# Single-residue variants of a nanobody against ribosome-binding factor A

Target, ribosome-binding factor A from Clostridia: MKEKREKRLEKEFRKNIYELLTSKIKNPYITEMFAITAVTVTSDLETADVYVSVFSGSEEAKQRTFEAIASSAGEVRTLLSREMRIRTVPKLNFKKDESFAYGAKIDKIIDGFTYGEHNDDN

Starting nanobody (VHH): QLQLVESGGGLVQAGGSMRLSCAASGTISFLAMGWHRQAPGKQRELVAKIFRDVPTYDDSVKGRFTISRDNTKNTVYLQMNSLKVEDTAVYYCAAAHPGGDPPQYWGQGTQVTVSS

Backbone model:
């Protein structure tokens, strides 16, 4: 019933959250590059799980960056309300995406066997 | 497609300073921006990069070079101080999406020559 609207909202959150974290949030402990890999909103729109992958050769720097992103949730939520013109933005719950799938996807592309196939819908 | 154009290179005496600029054709605020250099006979190497407001430097340039960005002008800078003859190279501006390695977008390069 609301599946298409929830998926569209999740895509918009994913994009806007990333842009806010990179352009507006000034937390100096966000030192490592990161991506927002997925956003899952509950059906009542009260919470959103925001999955983050952090890229670094240092596990300490990864953890510090993730904690800084997560600590910015309130500020991100406020800015997100303005950017998306939504009066009620879900509470943001940042989670680590420790799946190897992001890196493994890149490795499979380098393999070249799937050249020309549609393998980008993970 | 994002286009990057470097400027500001040239000839400078050792001990001198030079500022390079990189103009981007589009929004760079969410990209990692960097400067790479390639000396004759050597491989291209990362000199400095900046993600958000956090710079990272190769050890050979720490304390002498400063990377900065102006997202309102879609421009990245490299201030190079206390230049040495070994800094002589073609300097390339580069941009990357998170998780990208090597960078996906490159400028044409600008020559920096440091003479003694």
């Amino acid at each position: 019933m609301k599946e298409k609207r929830e998926k569209r909202l999740e895509k918009e959150f994913r994009k806007n959250i990333y842009e806010l974290l990179t352009s507006k949030i000034k937390n100096p402990y966000i030192t490592e590059m990161f991506a927002i890999t997925a956003v899952t909103v509950t059906s009542d729109l009260e919470t959103a799980d925001v999955y983050v992958s952090v890229f670094s050769g240092s596990e300490e720097a990864k953890q510090r960056t993730f904690e800084a992103i997560a600590s910015s949730a309130g500020e991100v939520r406020t800015l997100l309300s303005r950017e998306m013109r939504i009066r009620t933005v879900p509470k943001l719950n940042f989670k680590k995406d420790e799946s190897f799938a992001y890196g493994a996807k890149i490795d499979k592309i380098i393999d070249g066997f799937t050249y020309g196939e549609h393998n980008d819908d993970n | 497609q994002l286009q990057l154009v470097e400027s500001g290179g040239g000839l400078v005496q050792a001990g001198g300073s030079m500022r390079l600029s990189c103009a981007a054709s589009g929004t760079i605020s969410f990209l990692a921006m960097g400067w790479h250099r390639q000396a004759p006979g050597k491989q291209r190497e990362l000199v400095a990069k900046i993600f958000r407001d956090v710079p990272t430097y190769d050890d050979s340039v720490k304390g002498r070079f400063t990377i900065s960005r102006d997202n309102t002008k879609n421009t990245v800078y490299l201030q190079m101080n206390s230049l040495k003859v070994e800094d002589t190279a073609v300097y390339y501006c580069a941009a990357a999406h998170p998780g990208g390695d090597p960078p996906q977008y490159w400028g044409q390069g600008t020559q920096v020559t440091v003479s003694s």

The starting design sits against a target helix bearing Tyr18 and Thr22, the loop that follows, and strand residue Phe34. In the binder's first complementarity-determining region (CDR1), Ser29 hydrogen-bonds to target Ser23, Phe30 lies against Tyr18, and Ala32 meets Met33. In CDR2, Phe51, Arg52 and Val54 cover the helix end and loop, while Pro98 of CDR3 contacts target Tyr18, Met33, Phe34 and Phe55.

All structures and effects on binding described here are computed predictions, not measurements. Each variant makes one replacement in the working design, the best sequence up to that point, and is compared with it. Numbering is sequential along each chain and follows no antibody scheme.

Variant 1. Should R52W be adopted in CDR2, the target is predicted to be held more weakly. Binder Arg52 hydrogen-bonds to the backbone of target Leu21, Ile25, Asn27 and Ile30 and rests against Thr22 and Ile30. With tryptophan, the binder cannot be placed reliably, probably because an indole cannot reproduce arginine's spread of hydrogen-bond donors.

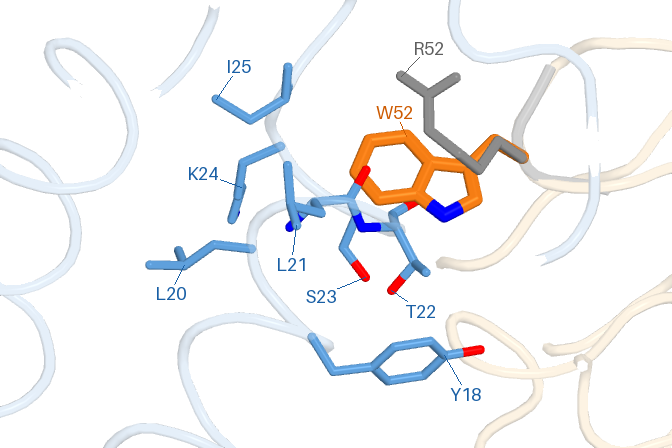
R52W overlaid on the earlier pose, with the old side chain gray, the new one orange, and target residues including Leu21, Thr22 and Ile25 blue. Only one of the repeated predictions is pictured each time, with dashes for its possible hydrogen bonds; a bond that most other predictions lack is treated as absent in the text.

Variant 2. Swapping in P103K, in CDR3, gives a stronger predicted binder. Proline has no persistent target contact, and lysine only grazes Ile109. The pose shifts, however: binder Lys49 hydrogen-bonds to the backbone of target Phe113, Ala94 meets the same residue, and Phe30 gains Glu19, while Pro98 loses Phe55. The benefit may therefore come indirectly, from a change in loop shape. P103K enters the working design.

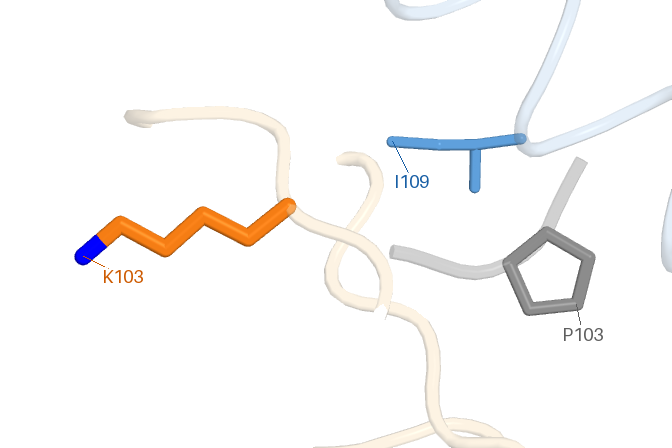
P103K beside target Ile109, with the old binder overlaid on the new pose.

Variant 3. According to the model, G99Y likely diminishes binding. Gly99 of CDR3 lightly touches target Ala35 and Ile36, whereas tyrosine lies against Arg14, Lys15 and Tyr18 and hydrogen-bonds to the Lys15 backbone. Its binder neighbor Pro98 loses target Met33, suggesting that accommodating the ring costs more than the added contacts return.

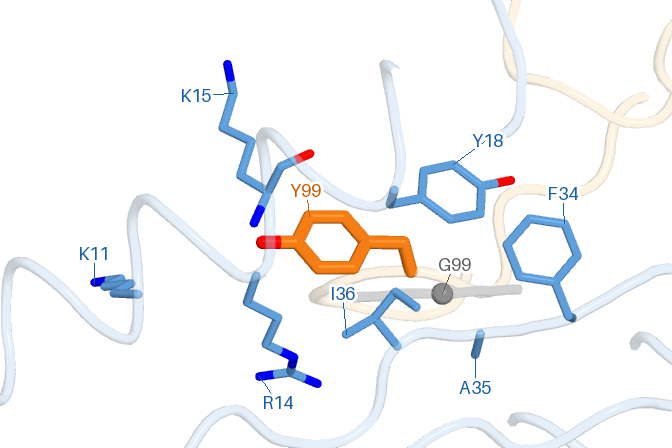
G99Y among target Arg14, Lys15, Tyr18, Ala35 and Ile36.

Variant 4. Should R52Q be adopted, the target is expected to be held far more weakly. No dependable pose emerges. Glutamine can donate hydrogen bonds, but it is shorter than arginine and uncharged, and presumably cannot span the backbone groups where the target helix turns into the loop.

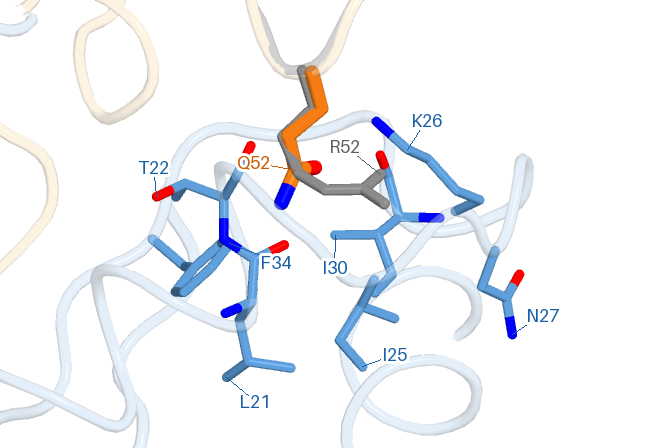
R52Q overlaid on the earlier pose, near target Leu21, Ile25, Asn27 and Ile30.

Variant 5. With G34A swapped into CDR1, predicted binding ends up much like that of the working design. Glycine only brushes target Phe113, and alanine makes no lasting contact, so little appears to be at stake in this small change. Gly34 is retained.

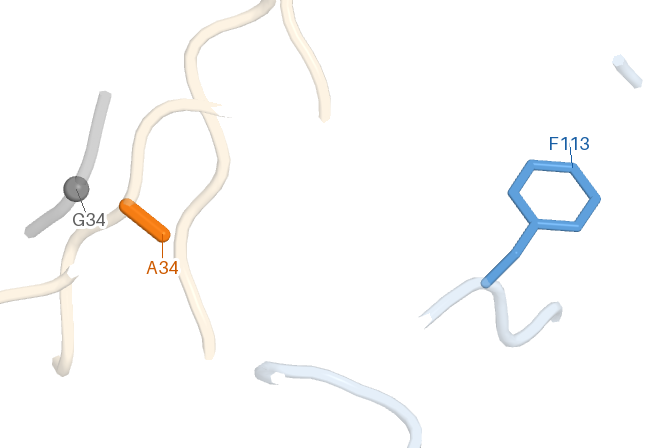
G34A near target Phe113.

Variant 6. The model indicates that F30H likely has little effect on binding. Phe30 of CDR1 lies against target Tyr18 and Glu19 and bonds to Tyr18 through its own backbone. Histidine makes only glancing contact with Tyr18, Thr22 and Ser23. The contacts do not explain why this loss is tolerated, and Phe30 stays.

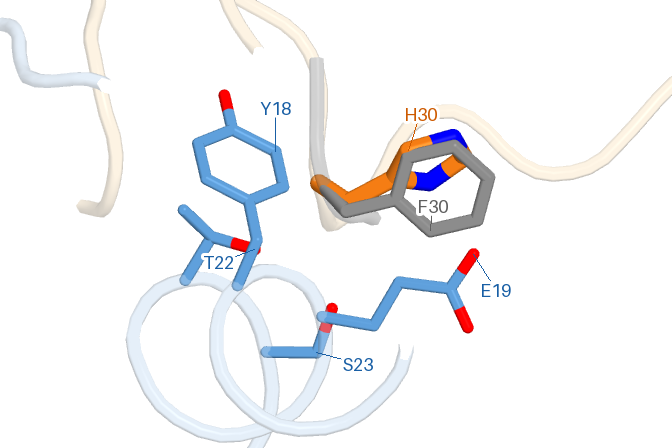
F30H with target Tyr18, Glu19, Thr22 and Ser23.

Variant 7. If G99F is adopted, the predicted hold on the target weakens. In place of glycine's light contact with target Ala35 and Ile36, the ring meets Arg14, Lys15 and Tyr18, and binder Pro98 again loses target Met33. The resemblance to G99Y points to ring bulk, more than the hydroxyl, as the difficulty.

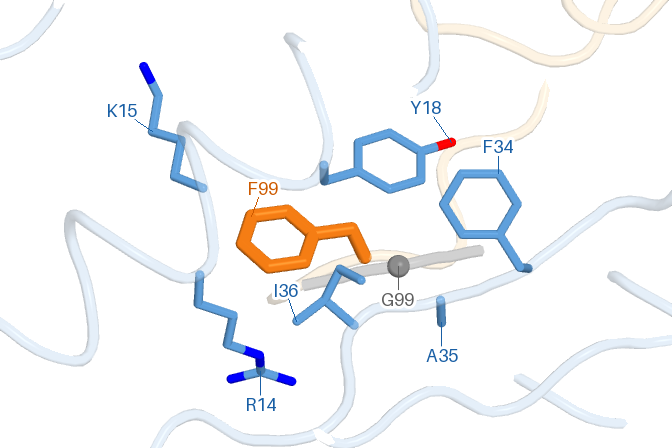
G99F among target Arg14, Lys15, Tyr18, Ala35 and Ile36.

Variant 8. Swapping in A32F leaves a weaker predicted binder. Ala32 of CDR1 contacts both target Met33 and Phe113, but phenylalanine keeps only Met33. Binder Leu46 also loses Phe113, and Gln104 loses Ile109. A small side chain seems to leave room for the target's C-terminal helix to settle against the binder.

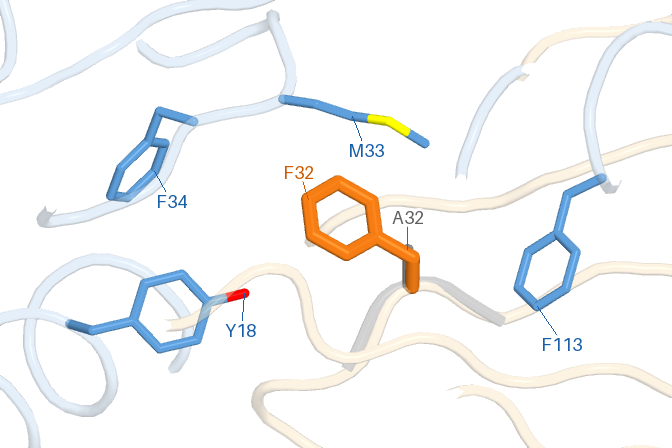
A32F with target Tyr18, Met33, Phe34 and Phe113.

Variant 9. By the model's account, S29Q likely enhances binding. In the working design, Ser29 of CDR1 only skims target Thr22 and Ser23, whereas the longer glutamine packs against Ser23. The backbones of binder Val47 and Asp58 also gain hydrogen bonds to target Tyr115, so both local and distant changes may contribute. S29Q is carried forward with P103K.

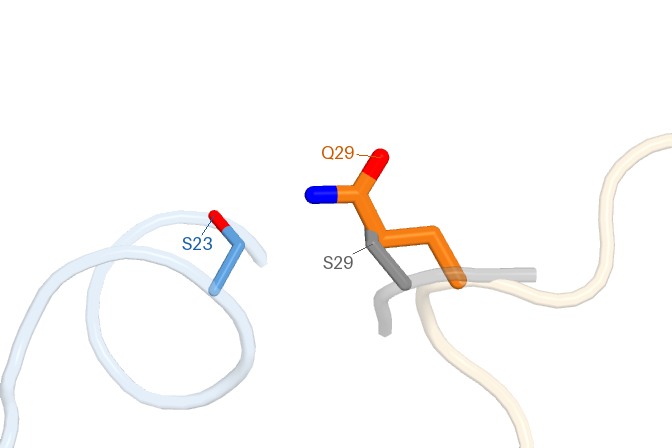
S29Q beside target Ser23.

Variant 10. Should R52I be adopted, the target is predicted to be held much more weakly. The isoleucine side chain cannot hydrogen-bond to the target loop and, in a shifted pose, lies against Phe55 and Ser56 instead. Binder Gln29, Phe30 and Ala32 lose target Ser23, Glu19 and Met33, respectively. New packing by binder Phe30 and Lys49 apparently fails to compensate.

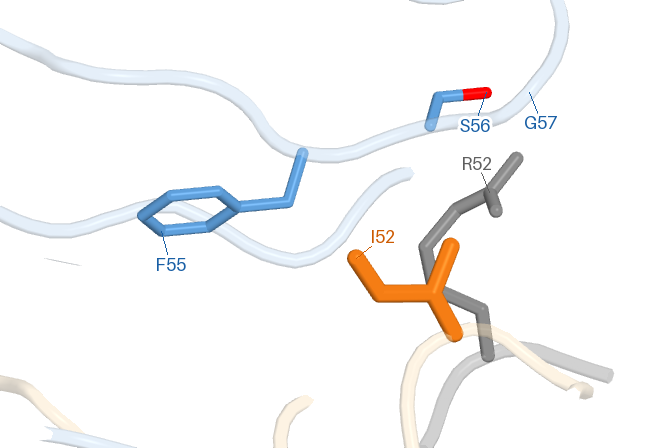
R52I near target Phe55, Ser56 and Gly57, with the old binder overlaid on the new pose.

Variant 11. With K49I in CDR2, the nanobody ends up a far weaker predicted binder. Lys49 lies along target Phe113 and Tyr115 and hydrogen-bonds to the Phe113 backbone; isoleucine preserves only the Phe113 packing. The pose shifts, binder Leu46 and Val47 lose interactions with Tyr115, and Arg52 loses its bond to Ile30. Lysine's reach and terminal amine probably both matter.

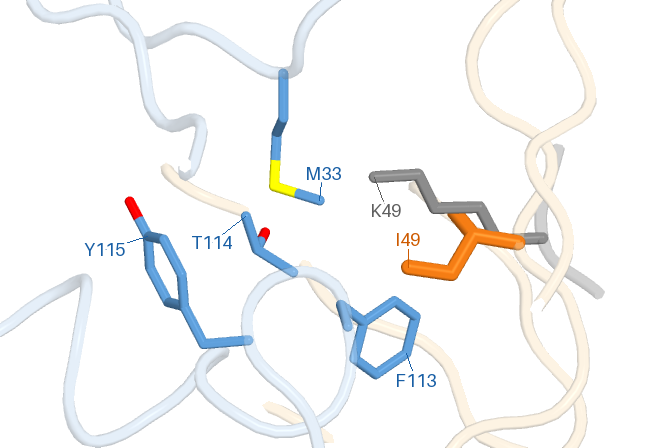
K49I with target Met33, Phe113, Thr114 and Tyr115.

Variant 12. According to the model, F51L likely diminishes binding greatly. Phe51 of CDR2 sits among target Thr22, Glu32, Met33 and Phe34, bridging helix, loop and strand. Leucine yields no reliable pose, which suggests that a smaller hydrophobic side chain cannot stand in for the broad, flat ring.

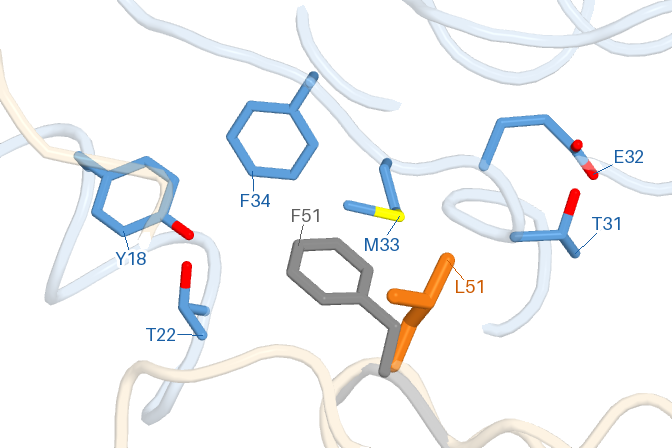
F51L overlaid on the earlier pose, among target Thr22, Glu32, Met33 and Phe34.

Variant 13. If M33D is adopted in the binder's CDR1, a far weaker hold is expected. Methionine merely grazes target Phe113, as aspartate does Ile110, so direct contacts explain little. Binder Gln29 loses target Ser23, and Val47 and Lys49 lose interactions with Tyr115. This position usually faces the nanobody core, where a charge could distort the binding surface.

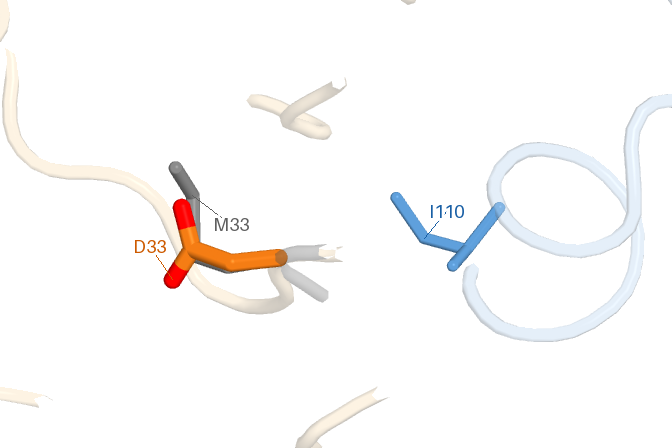
Binder M33D near target Ile110, with the old binder overlaid on the new pose.

Variant 14. Swapping in R52E produces a much weaker predicted binder. Glutamate keeps no stable target contact, plausibly because its carboxylate is repelled by the backbone carbonyls that suit arginine. In the shifted pose, binder Gln29 leaves target Ser23, and Phe30 trades its Tyr18 bond and Glu19 contact for Phe55 and Ser56.

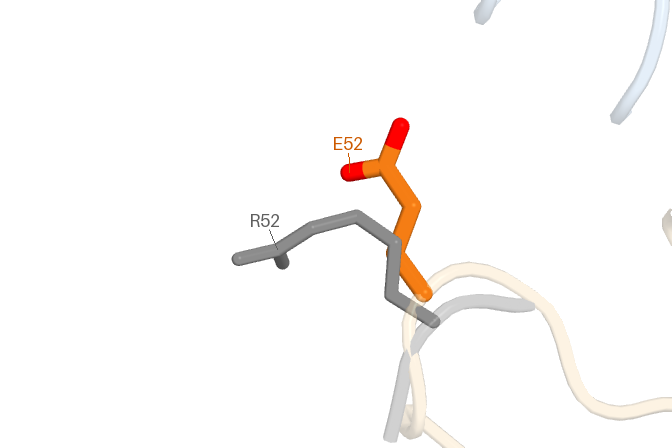
R52E, with the old binder overlaid on the new pose.

Variant 15. The model indicates that P98L likely enhances binding. In the working design, Pro98 contacts target Tyr18, Met33, Phe34 and Phe55, and its backbone bonds to Tyr102. Leucine keeps Tyr18 and Phe34, exchanges the rest for Ala35, Ile109 and Ile110, and forms a backbone-to-backbone hydrogen bond with Ile36. Its longer hydrophobic side chain and its backbone NH, which proline lacks, may both help. Elsewhere, binder His36 and Lys49 gain bonds to target Gly112 and Tyr115, and Leu46 meets Thr114. Binder Phe30 and Val47 lose their bonds to Tyr18 and Tyr115, and Val54 leaves Thr31. P98L joins the working design.

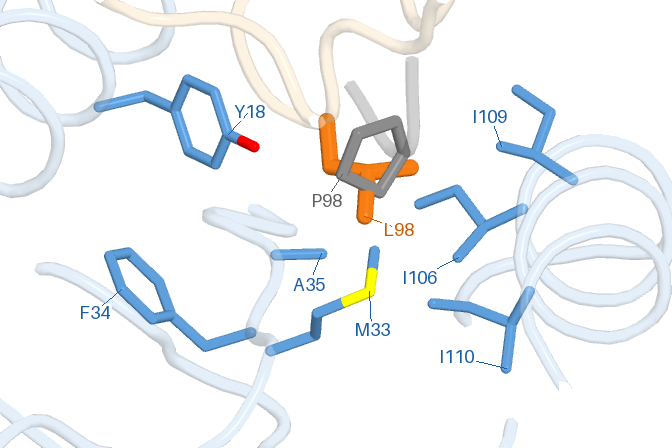
P98L among target Tyr18, Phe34, Ala35, Ile109 and Ile110.

Variant 16. Should T56I be adopted in CDR2, the target is predicted to be held far more weakly. Thr56 rests against target Tyr115 and hydrogen-bonds to it through both side chain and backbone. Isoleucine, similarly branched but lacking the hydroxyl, makes no persistent contact. Binder Lys49 and Tyr57 also lose their bonds to Tyr115, despite new packing elsewhere. The hydroxyl probably helps secure this part of the target's tail.

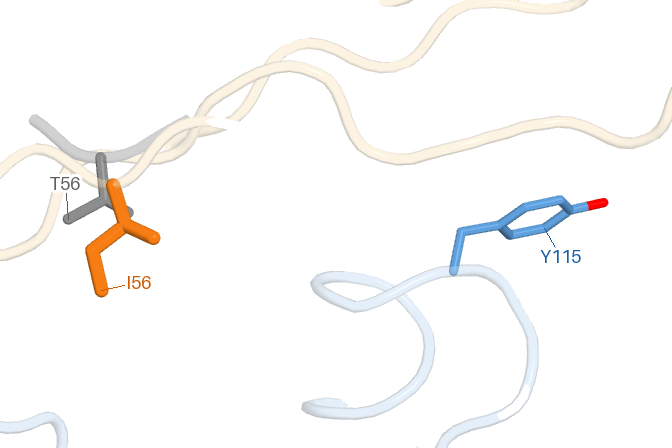
T56I beside target Tyr115.

Variant 17. With G99F swapped in, now next to Leu98, predicted binding ends up far weaker. Glycine lightly touches target Arg14, Lys15, Tyr18 and Ile36, while phenylalanine presses against Lys15 and Tyr18. Binder Leu98 loses Tyr18, His97 its hydrogen bond to Glu19, and Lys49 its contact with target Met33. Again the ring seems to gain contacts at its neighbors' expense.

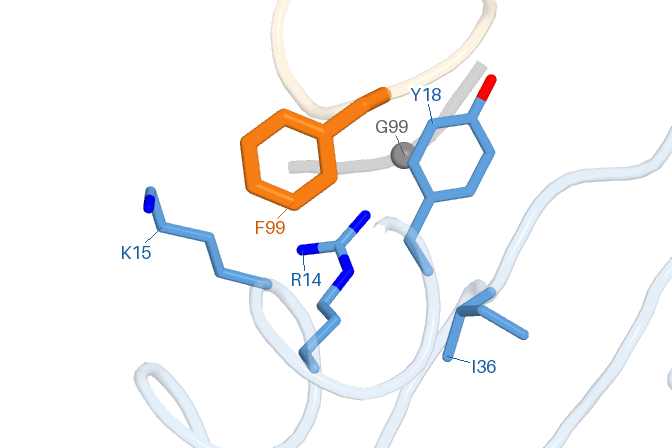
G99F with target Arg14, Lys15, Tyr18 and Ile36.

Variant 18. By the model's account, L98K likely diminishes binding. Lysine retains target Tyr18, Ala35 and the Ile36 backbone bond and adds a bond to the Gly112 backbone, but gives up Phe34, Ile109 and Ile110. The pose shifts, rearranging the contacts of binder His36 and separating Ala32 from target Phe113. A charged tip appears less suited than leucine to this hydrophobic patch, and Leu98 is retained.

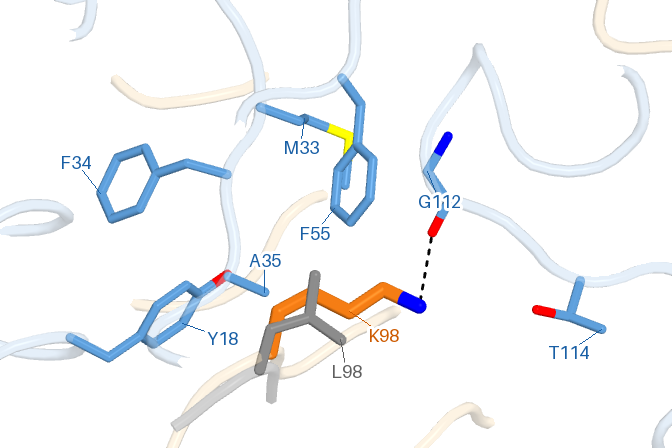
L98K among target Tyr18, Phe34, Ala35 and Gly112.

The best design overall is S29Q/P98L/P103K. It is predicted to bind far more strongly than the starting design, and its interface is modelled with confidence.

Final nanobody: QLQLVESGGGLVQAGGSMRLSCAASGTIQFLAMGWHRQAPGKQRELVAKIFRDVPTYDDSVKGRFTISRDNTKNTVYLQMNSLKVEDTAVYYCAAAHLGGDPKQYWGQGTQVTVSS

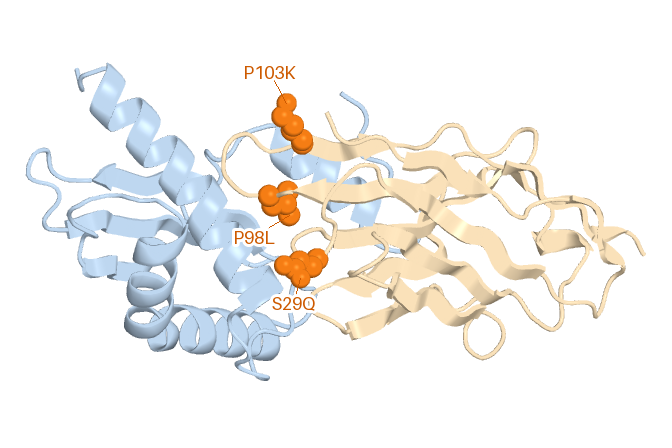
The whole final complex, with the target pale blue, the binder pale orange and the S29Q/P98L/P103K side chains as orange spheres.

The predictions favor a binder that grips the target's helix end and adjoining loop while also engaging its C-terminal helix and tail. The first region calls for arginine at binder position 52, donating hydrogen bonds to the target backbone, and phenylalanine at 51, packing between Thr22 and Phe34. The second, around target Phe113 and Tyr115, favors side chains that both pack and hydrogen-bond: lysine at binder position 49 and threonine at 56, supported by framework His36 and Leu46. Between the two, hydrophobic leucine at binder position 98 links target Tyr18 and Phe34 with Ile109 and Ile110, and is preferred to proline or lysine.

At the binder's periphery, the predictions favor glutamine over serine at 29 and lysine over proline at 103, and tolerate histidine at 30 and alanine at 34. They argue against aromatic bulk in place of binder Ala32 or Gly99, aspartate in place of binder Met33, leucine at 51, isoleucine at 49 or 56, and every tested replacement of Arg52. Added contacts at one position are best judged by what happens to the rest of the interface.